# Fitting a nanobody to protoporphyrinogen IX dehydrogenase

How do you cover a greasy surface that has positive charges along its edge? That was the problem at this site on protoporphyrinogen IX dehydrogenase [quinone] from Enterococcaceae, where a hydrophobic helix and an aromatic loop lie near several lysines. All structures and binding outcomes here were predicted by computer, not measured.

Target: MIFLYYSTVDGQTKRIAEKIESVLKENGERVTIKEIEEKTVTDDYTFSGNDKVILLASIRYGFFPKKVYRFVEKARLANVSCESYFIGVNLIARNVEKQSVENNVYVRKFLEKITWQPTKVKIFAGALNYTKYNFFDKKMIQLIMKITNGPTDASVDTDFTDWASVKEFAESLIAE

Starting nanobody: EVQLVESGGGLVQAGGSLRLSCVASGIDDDLNSMAWYRQPPGNERDWVATILGELLIYADSVKGRFTVSRDNAKNTLYLQMNSLEPEDTATYYCWDFRDRIWGQGTLVTVSS

This is the structural model for those sequences.
Amino acid sequence: MIFLYYSTVDGQTKRIAEKIESVLKENGERVTIKEIEEKTVTDDYTFSGNDKVILLASIRYGFFPKKVYRFVEKARLANVSCESYFIGVNLIARNVEKQSVENNVYVRKFLEKITWQPTKVKIFAGALNYTKYNFFDKKMIQLIMKITNGPTDASVDTDFTDWASVKEFAESLIAE
Amino acid sequence: EVQLVESGGGLVQAGGSLRLSCVASGIDDDLNSMAWYRQPPGNERDWVATILGELLIYADSVKGRFTVSRDNAKNTLYLQMNSLEPEDTATYYCWDFRDRIWGQGTLVTVSS
């Protein structure tokens, strides 16, 4: 059984999780997908050694939401006997060099704060969804993009996700 | 329960300097994602500077004159303000992006 858990801020991480689910199901894998929510983070979690657990999370303003840390603790991901995966989604990963843990400060800091050691870590670029942001976030994200040489036209959404790489990652999870 | 307390405001002559402090309590983490805002008398609250991890961003009106720094051992965010102008007169607030809270503010008055 493959378990997908995700935390999304503007929907892009959900889309990535859904793509992985679709690829896995098309290849005969049993998959569940669930959003991490503040109210449901305390559910009982039990995984067998034949399972795979994938946690996808996105950042805004340089941090993962507190509910992601609570999920890692409550699901006891540090103590699972199965393969476990962390997928970080963020805008700095639009630069391919930032798609490694060594070069992605946000994912590196996250892993340093937790006791869970995932079997593998993957980093995808997210999307810049200006049309979905409230006024405060829109203005602040425009300023961040201006400094980091990203798109600043707030009327345009930009998808930085390398969907071929998402598919390749999903295919790598298929049992032999 | 995160709380932010600003200090270091006061009266200063144009061309002078001040260092503002923002002491955070109830934070379990480094001060990675913080900002300074200011509210001139009778006006809206304006953005001054942001720190996001190693990324430092400044408003054009303060660039080159103001510097943000932090001391995580003291849970304190700083704003060093140099070459102050009367237009810098405002109540200065710190902002925590993670917990979405404001401090109480500290008044800076720059006399001409």
């Amino acid at each position: 059984m493959i378990f997908l858990y995700y935390s999304t801020v503007d929907g892009q991480t959900k889309r990535i999780a859904e793509k992985i689910e679709s690829v896995l199901k098309e290849n005969g894998e049993r998959v569940t997908i669930k959003e991490i929510e503040e109210k449901t983070v305390t559910d009982d979690y039990t995984f067998s050694g034949n399972d795979k657990v994938i946690l996808l999370a996105s950042i805004r303003y340089g941090f993962f939401p507190k509910k992601v840390y609570r999920f890692v603790e409550k699901a006891r991901l540090a103590n699972v006997s199965c393969e476990s995966y962390f997928i970080g989604v963020n805008l700095i990963a639009r630069n391919v060099e930032k798609q490694s843990v060594e070069n992605n400060v946000y994912v590196r800091k996250f892993l340093e704060k937790i006791t869970w050691q995932p079997t593998k870590v993957k980093i995808f670029a997210g999307a810049l969804n200006y049309t979905k942001y409230n006024f405060f976030d829109k203005k602040m994200i425009q300023l961040i993009m201006k400094i980091t040489n990203g798109p600043t036209d707030a009327s345009v959404d930009t998808d930085f996700t390398d969907w071929a790489s998402v598919k390749e990652f999903a295919e790598s999870l298929i049992a032999e | 329960e995160v709380q932010l307390v600003e200090s270091g405001g006061g009266l200063v002559q144009a061309g002078g300097s001040l260092r503002l402090s923002c002491v955070a309590s109830g934070i379990d983490d480094d001060l990675n994602s913080m900002a300074w805002y200011r509210q001139p008398p009778g006006n809206e609250r304006d953005w001054v500077a942001t720190i996001l991890g190693e990324l430092l961003i400044y408003a054009d009106s303060v660039k080159g004159r103001f510097t943000v720094s932090r001391d995580n051992a003291k849970n304190t965010l700083y704003l060093q303000m140099n070459s102050l102008e009367p237009e810098d007169t405002a109540t200065y607030y710190c902002w925590d992006f993670r917990d979405r809270i404001w401090g109480q503010g500290t008044l800076v008055t720059v006399s001409s």

Numbering is sequential along each chain, not by antibody convention. Each variant was made from the running best and compared with it, and every swap was in the nanobody.

## 1. N32->Q and I57->M

N32 in CDR1 hydrogen-bonded to target K109, and I57 in CDR2 lay against target I144 and I147. Predicted affinity increased, making this the running best. Q32 only grazed the target, while M57 kept both isoleucine contacts. Flexible methionine may have fitted the helix better, though neither swap was tested alone.

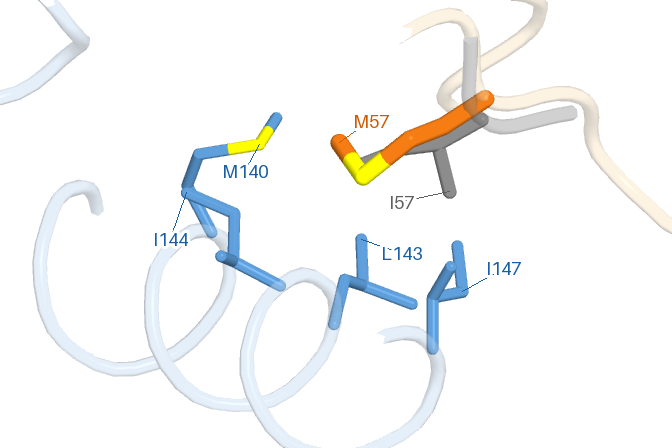
I57->M beside target M140, L143, I144 and I147, with the old side chain gray, the new one orange and target residues blue. Here and below, any dashes link polar atoms that lie close in one sampled model; the text follows the consensus of the predictions, so the two can differ.

## 2. L56->I and D99->N

L56 in CDR2 had no lasting contact, whereas D99 in CDR3 formed a salt bridge with target K66. The pair was predicted to be tolerated, without gain, and was not kept. I56 stayed uninvolved and N99 hydrogen-bonded to K66, suggesting that the charge was dispensable.

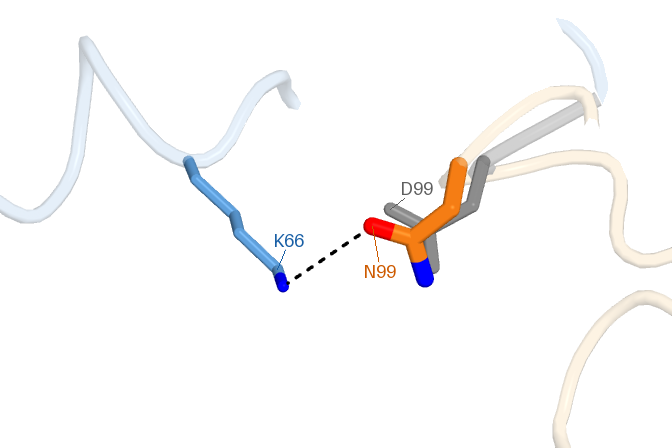
D99->N beside target K66.

## 3. M57->F and R100->Q

M57 touched target I144 and I147, and R100 in CDR3 paired with target D137. A large predicted loss ruled this variant out. F57 retained only I147, and Q100 made no steady contact. A rigid ring fitting poorly, the missing salt bridge, or both could explain it.

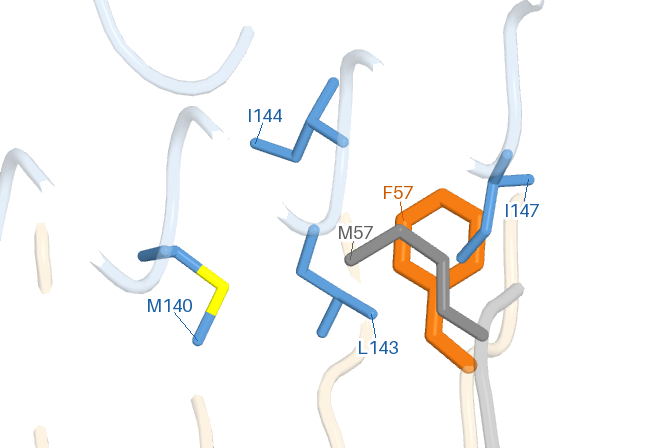
M57->F with target M140, L143, I144 and I147.

## 4. G53->V and D99->N

G53 in CDR2 had no regular target partner, and D99 still paired with target K66. These swaps were expected to help, and both entered the running best. V53 reached target G62, Y106 and K109, while N99 only brushed K66. Since D99->N had appeared in a neutral variant, valine's added packing was the likelier cause.

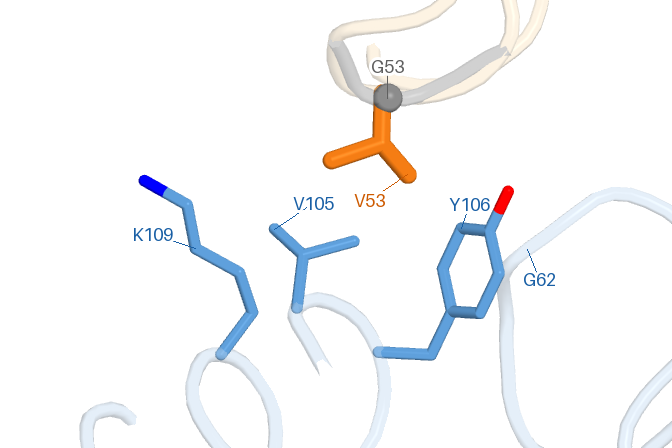
G53->V among target G62, V105, Y106 and K109.

## 5. L52->A and F97->V

L52 in CDR2 rested on target Y61 and I144, and F97 in CDR3 on target Y61, F63, F136 and M140. Predicted affinity decreased sharply, and the variant was dropped. No reliable bound structure emerged. Shrinking both side chains probably hollowed out the hydrophobic center of the interface.

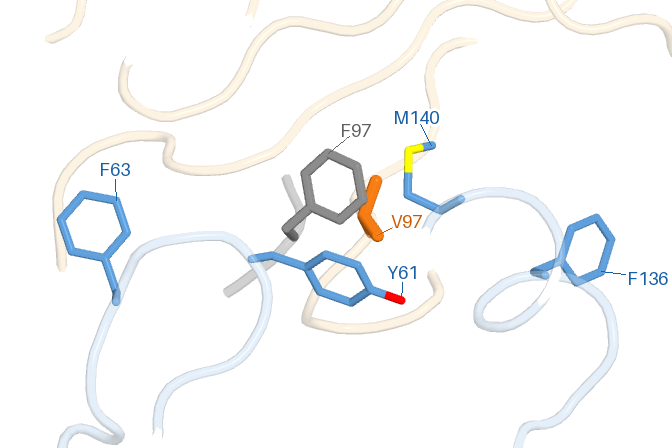
F97->V with target Y61, F63, F136 and M140.

## 6. F97->W and R98->L

F97 sat in that same cluster. Its neighbor R98 leaned on target F63 and K66 and hydrogen-bonded to the target's F64 backbone. The combination was predicted to be damaging and was set aside. W97 lost F63, while L98 kept its packing but could not make the hydrogen bond. Either loss may have mattered.

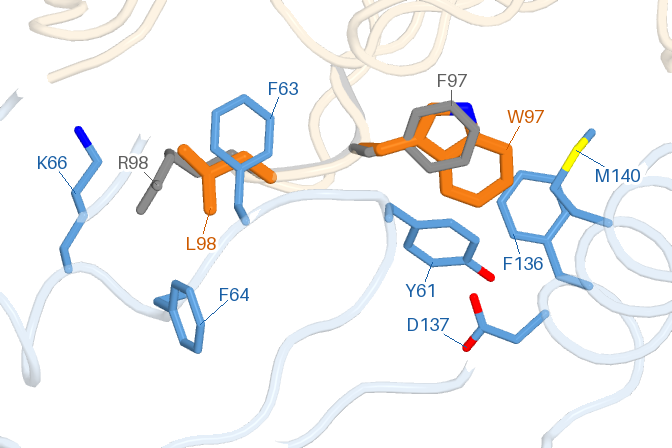
F97->W and R98->L with target Y61, F63, F64, K66, F136, D137 and M140.

## 7. T50->S and N99->Q

T50 in CDR2 skimmed target M140, as N99 did target K66. Predicted affinity was about unchanged, so the running best stood. Both replacements remained marginal contacts, as might suit conservative swaps at the periphery. Elsewhere, binder E54 and M57 picked up target K109 and L143 respectively, while binder R100 approached the like-charged target R60.

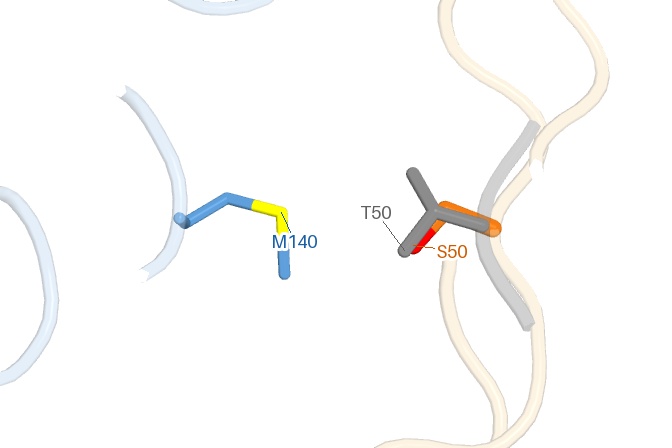
T50->S beside target M140.

## 8. Q32->D and S33->N

In the running best, Q32 hydrogen-bonded to target K113. S33, also in CDR1, bonded to the target's Y61 backbone and touched target F63. The result was a predicted gain, and both swaps were carried forward.

D32 formed a salt bridge with target K109, and N33 preserved serine's contacts. An acid among these lysines plausibly helped, although its effect was not isolated. The gain came despite binder D28 losing its bridge to target K66 and binder R98 sitting near target K109 and K113.

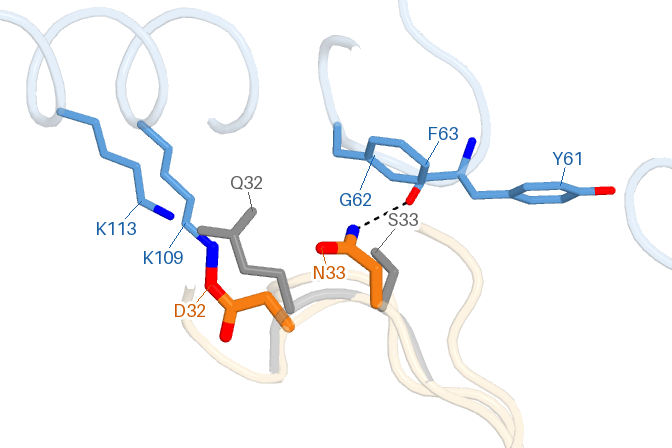
S33->N and Q32->D with target Y61, G62, F63, K109 and K113.

## 9. N33->S and V53->N

N33 held the target's Y61 backbone and F63, while V53 now nestled against target V105 and Y106. This pair was expected to hurt and was not retained. S33 kept the same partners, but N53 traded hydrophobic packing for hydrogen bonds to the target's G62 backbone and K109. Those bonds may not have repaid the cost of shedding water from an amide. Binder L55 also lost target T148.

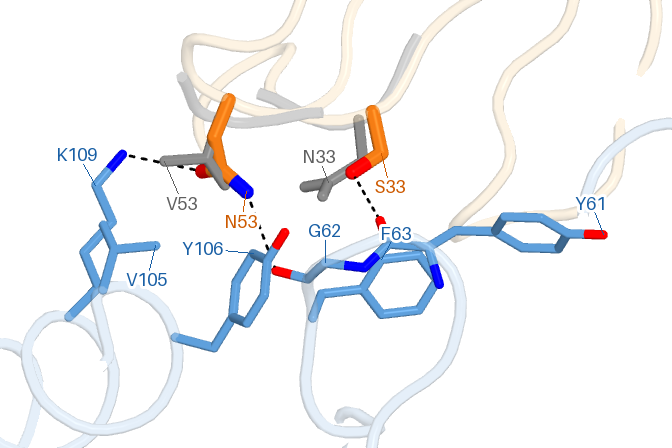
V53->N and N33->S with target Y61, G62, F63, V105, Y106 and K109.

## 10. D32->M and L52->S

D32 paired with target K109, and L52 touched target Y61 and I144. Predicted affinity decreased steeply, leaving the running best in place. The complex could not be modelled with confidence, but removing a complementary charge and putting a small polar residue against a greasy patch were both plausible causes.

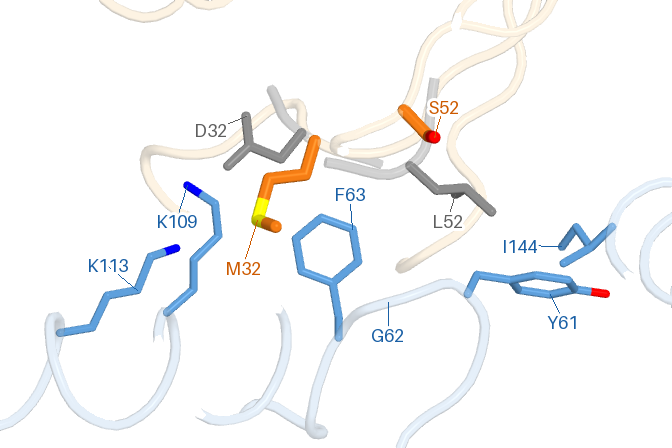
D32->M and L52->S with target Y61, G62, F63, K109, K113 and I144.

## 11. T50->P and R100->N

T50 and R100 made only glancing contact with target M140 and N134, respectively. The swaps were predicted to be severely damaging and were discarded. No dependable pose resulted, and such light contacts hardly explain why. Proline may have distorted the strand leading into CDR2, or arginine mattered more than it appeared to.

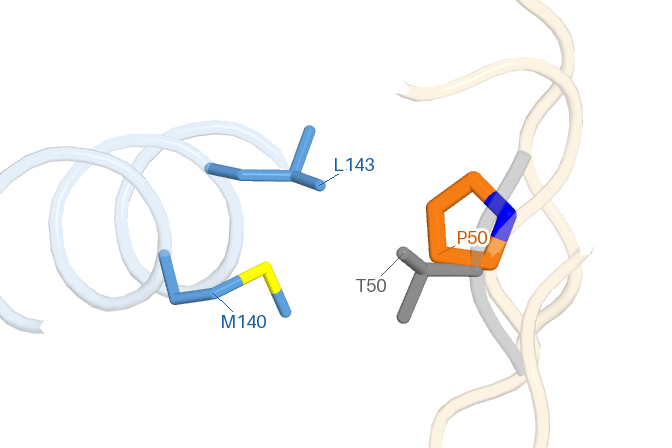
T50->P near target M140 and L143.

## 12. D32->Q and R98->H

D32 bridged to target K109, while R98 lay on target F63, close to the positive K109 and K113. A large predicted loss followed, and neither swap was kept. Q32 scarcely reached K109, and H98 kept F63 without the charge repulsion. The lost salt bridge was a suspect, but glutamine had served here in earlier running bests, so histidine may have contributed.

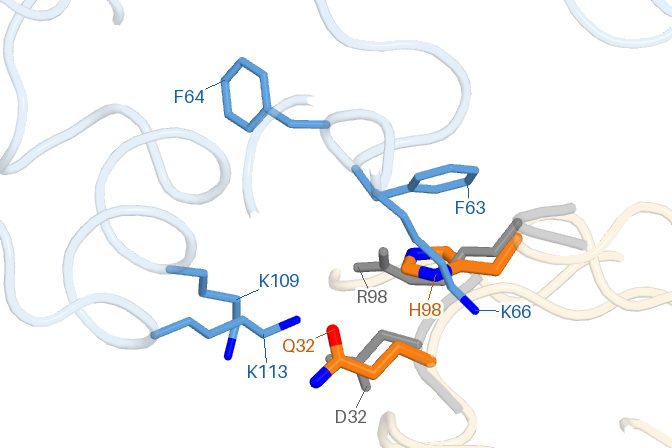
R98->H and D32->Q with target F63, F64, K66, K109 and K113.

## 13. D29->V and L55->Y

D29 in CDR1 formed a salt bridge with target K113, and L55 in CDR2 touched target T148. This variant was expected to hurt badly and went no further. Its bound arrangement was uncertain. Tyrosine may have been too bulky at the helix end, or branched valine may have disturbed CDR1.

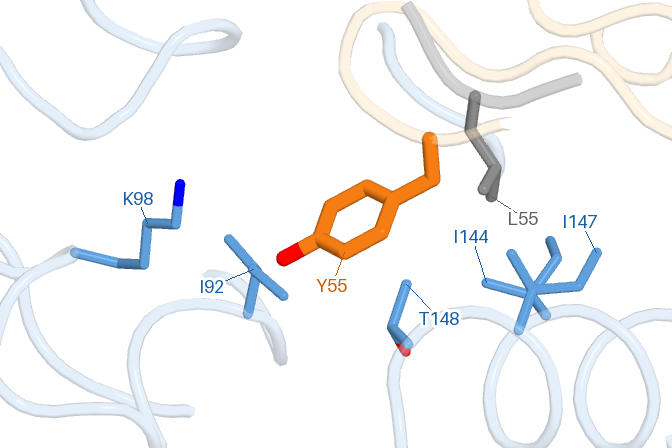
L55->Y with target I92, K98, I144, I147 and T148.

## 14. D29->Y and R98->K

D29 again started out paired with target K113, and R98 against target F63. Predicted affinity held roughly level, and the running best was unchanged. Y29 only brushed K113, while binder K98 kept F63 and was no longer close to target K109. The D29 bridge therefore seemed nonessential, unless reduced repulsion offset its loss.

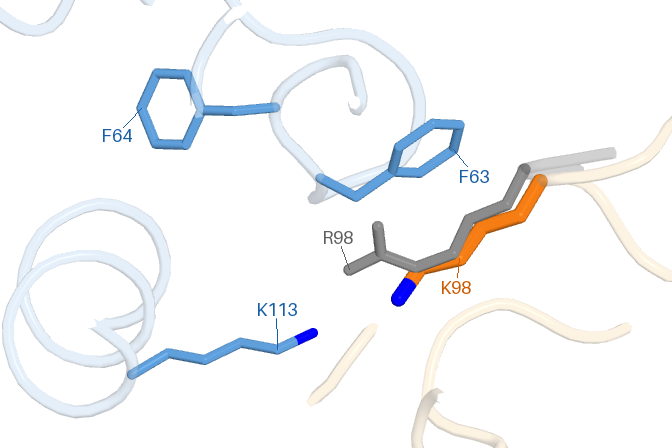
R98->K with target F63, F64 and K113.

## 15. L55->P and N99->P

L55 rested on target T148, and N99 lightly touched target K66. Predicted affinity decreased, so both swaps were dropped. P55 shifted to target I147, and P99 had no stable contact. New polar contacts appeared elsewhere, including binder D28 with target K66, so contacts alone did not explain the loss. The prolines may have strained their loops.

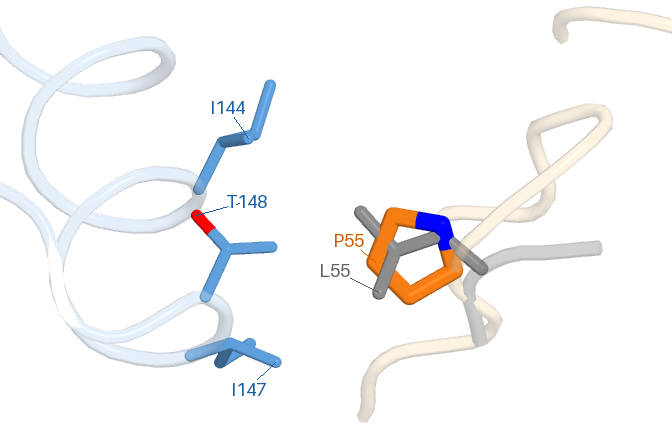
L55->P with target I144, I147 and T148.

## 16. N33->W and R100->H

N33 engaged the target's Y61 backbone and F63, and R100 just reached target N134. The pair was predicted to be highly damaging and was rejected. W33 moved its hydrogen bond to the target's G62 backbone, H100 had no steady partner, and binder L55 lost target T148. Tryptophan's bulk may have displaced the nanobody, though losing arginine could also have counted.

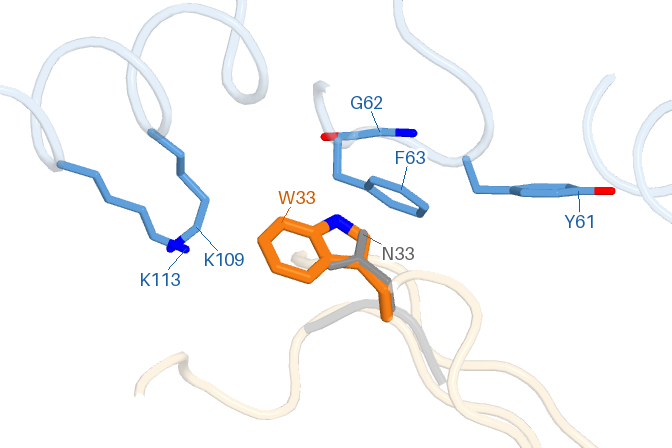
N33->W with target Y61, G62, F63, K109 and K113.

## What this target wants

Variant 8 was the overall best, with a confidently modelled interface and a large predicted gain over the start. It carried N32->D, S33->N, G53->V, I57->M and D99->N.

Final nanobody: EVQLVESGGGLVQAGGSLRLSCVASGIDDDLDNMAWYRQPPGNERDWVATILVELLMYADSVKGRFTVSRDNAKNTLYLQMNSLEPEDTATYYCWDFRNRIWGQGTLVTVSS

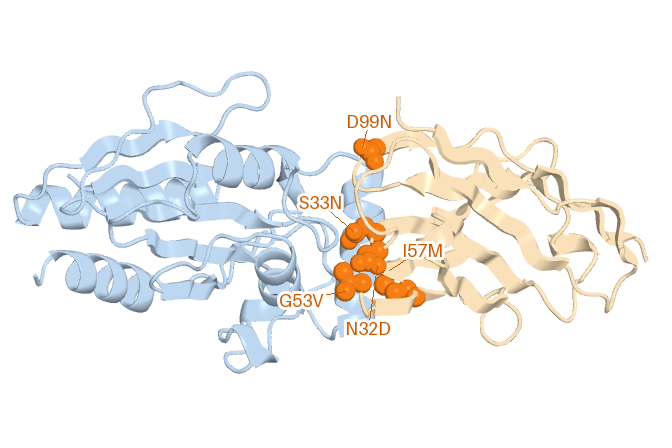
The final complex, with the target pale blue, the binder pale orange and side chains that differ from the start as orange spheres.

The predictions favor a well-fitted hydrophobic center. Binder L52 and F97 covered target Y61 and the adjoining helix, M57 lay along target L143, I144 and I147, and V53 met target V105 and Y106. L55 reached target T148, while binder Y37, W47 and W95, never varied, added aromatic packing around target F136, M140 and L143.

At the edge, they favor an acid at binder position 32 facing target K109, a small polar residue at 33 for the target's Y61 backbone, and arginine or lysine at 98 against target F63. The acids at binder 29 and 99 appeared replaceable.

They argue against shrinking binder 52 or 97, making 53 polar, putting larger rings at 33, 55, 57 or 97, and introducing prolines. Every variant replacing binder R100 also showed a large predicted loss. Because all swaps came in pairs, these preferences remain inferences.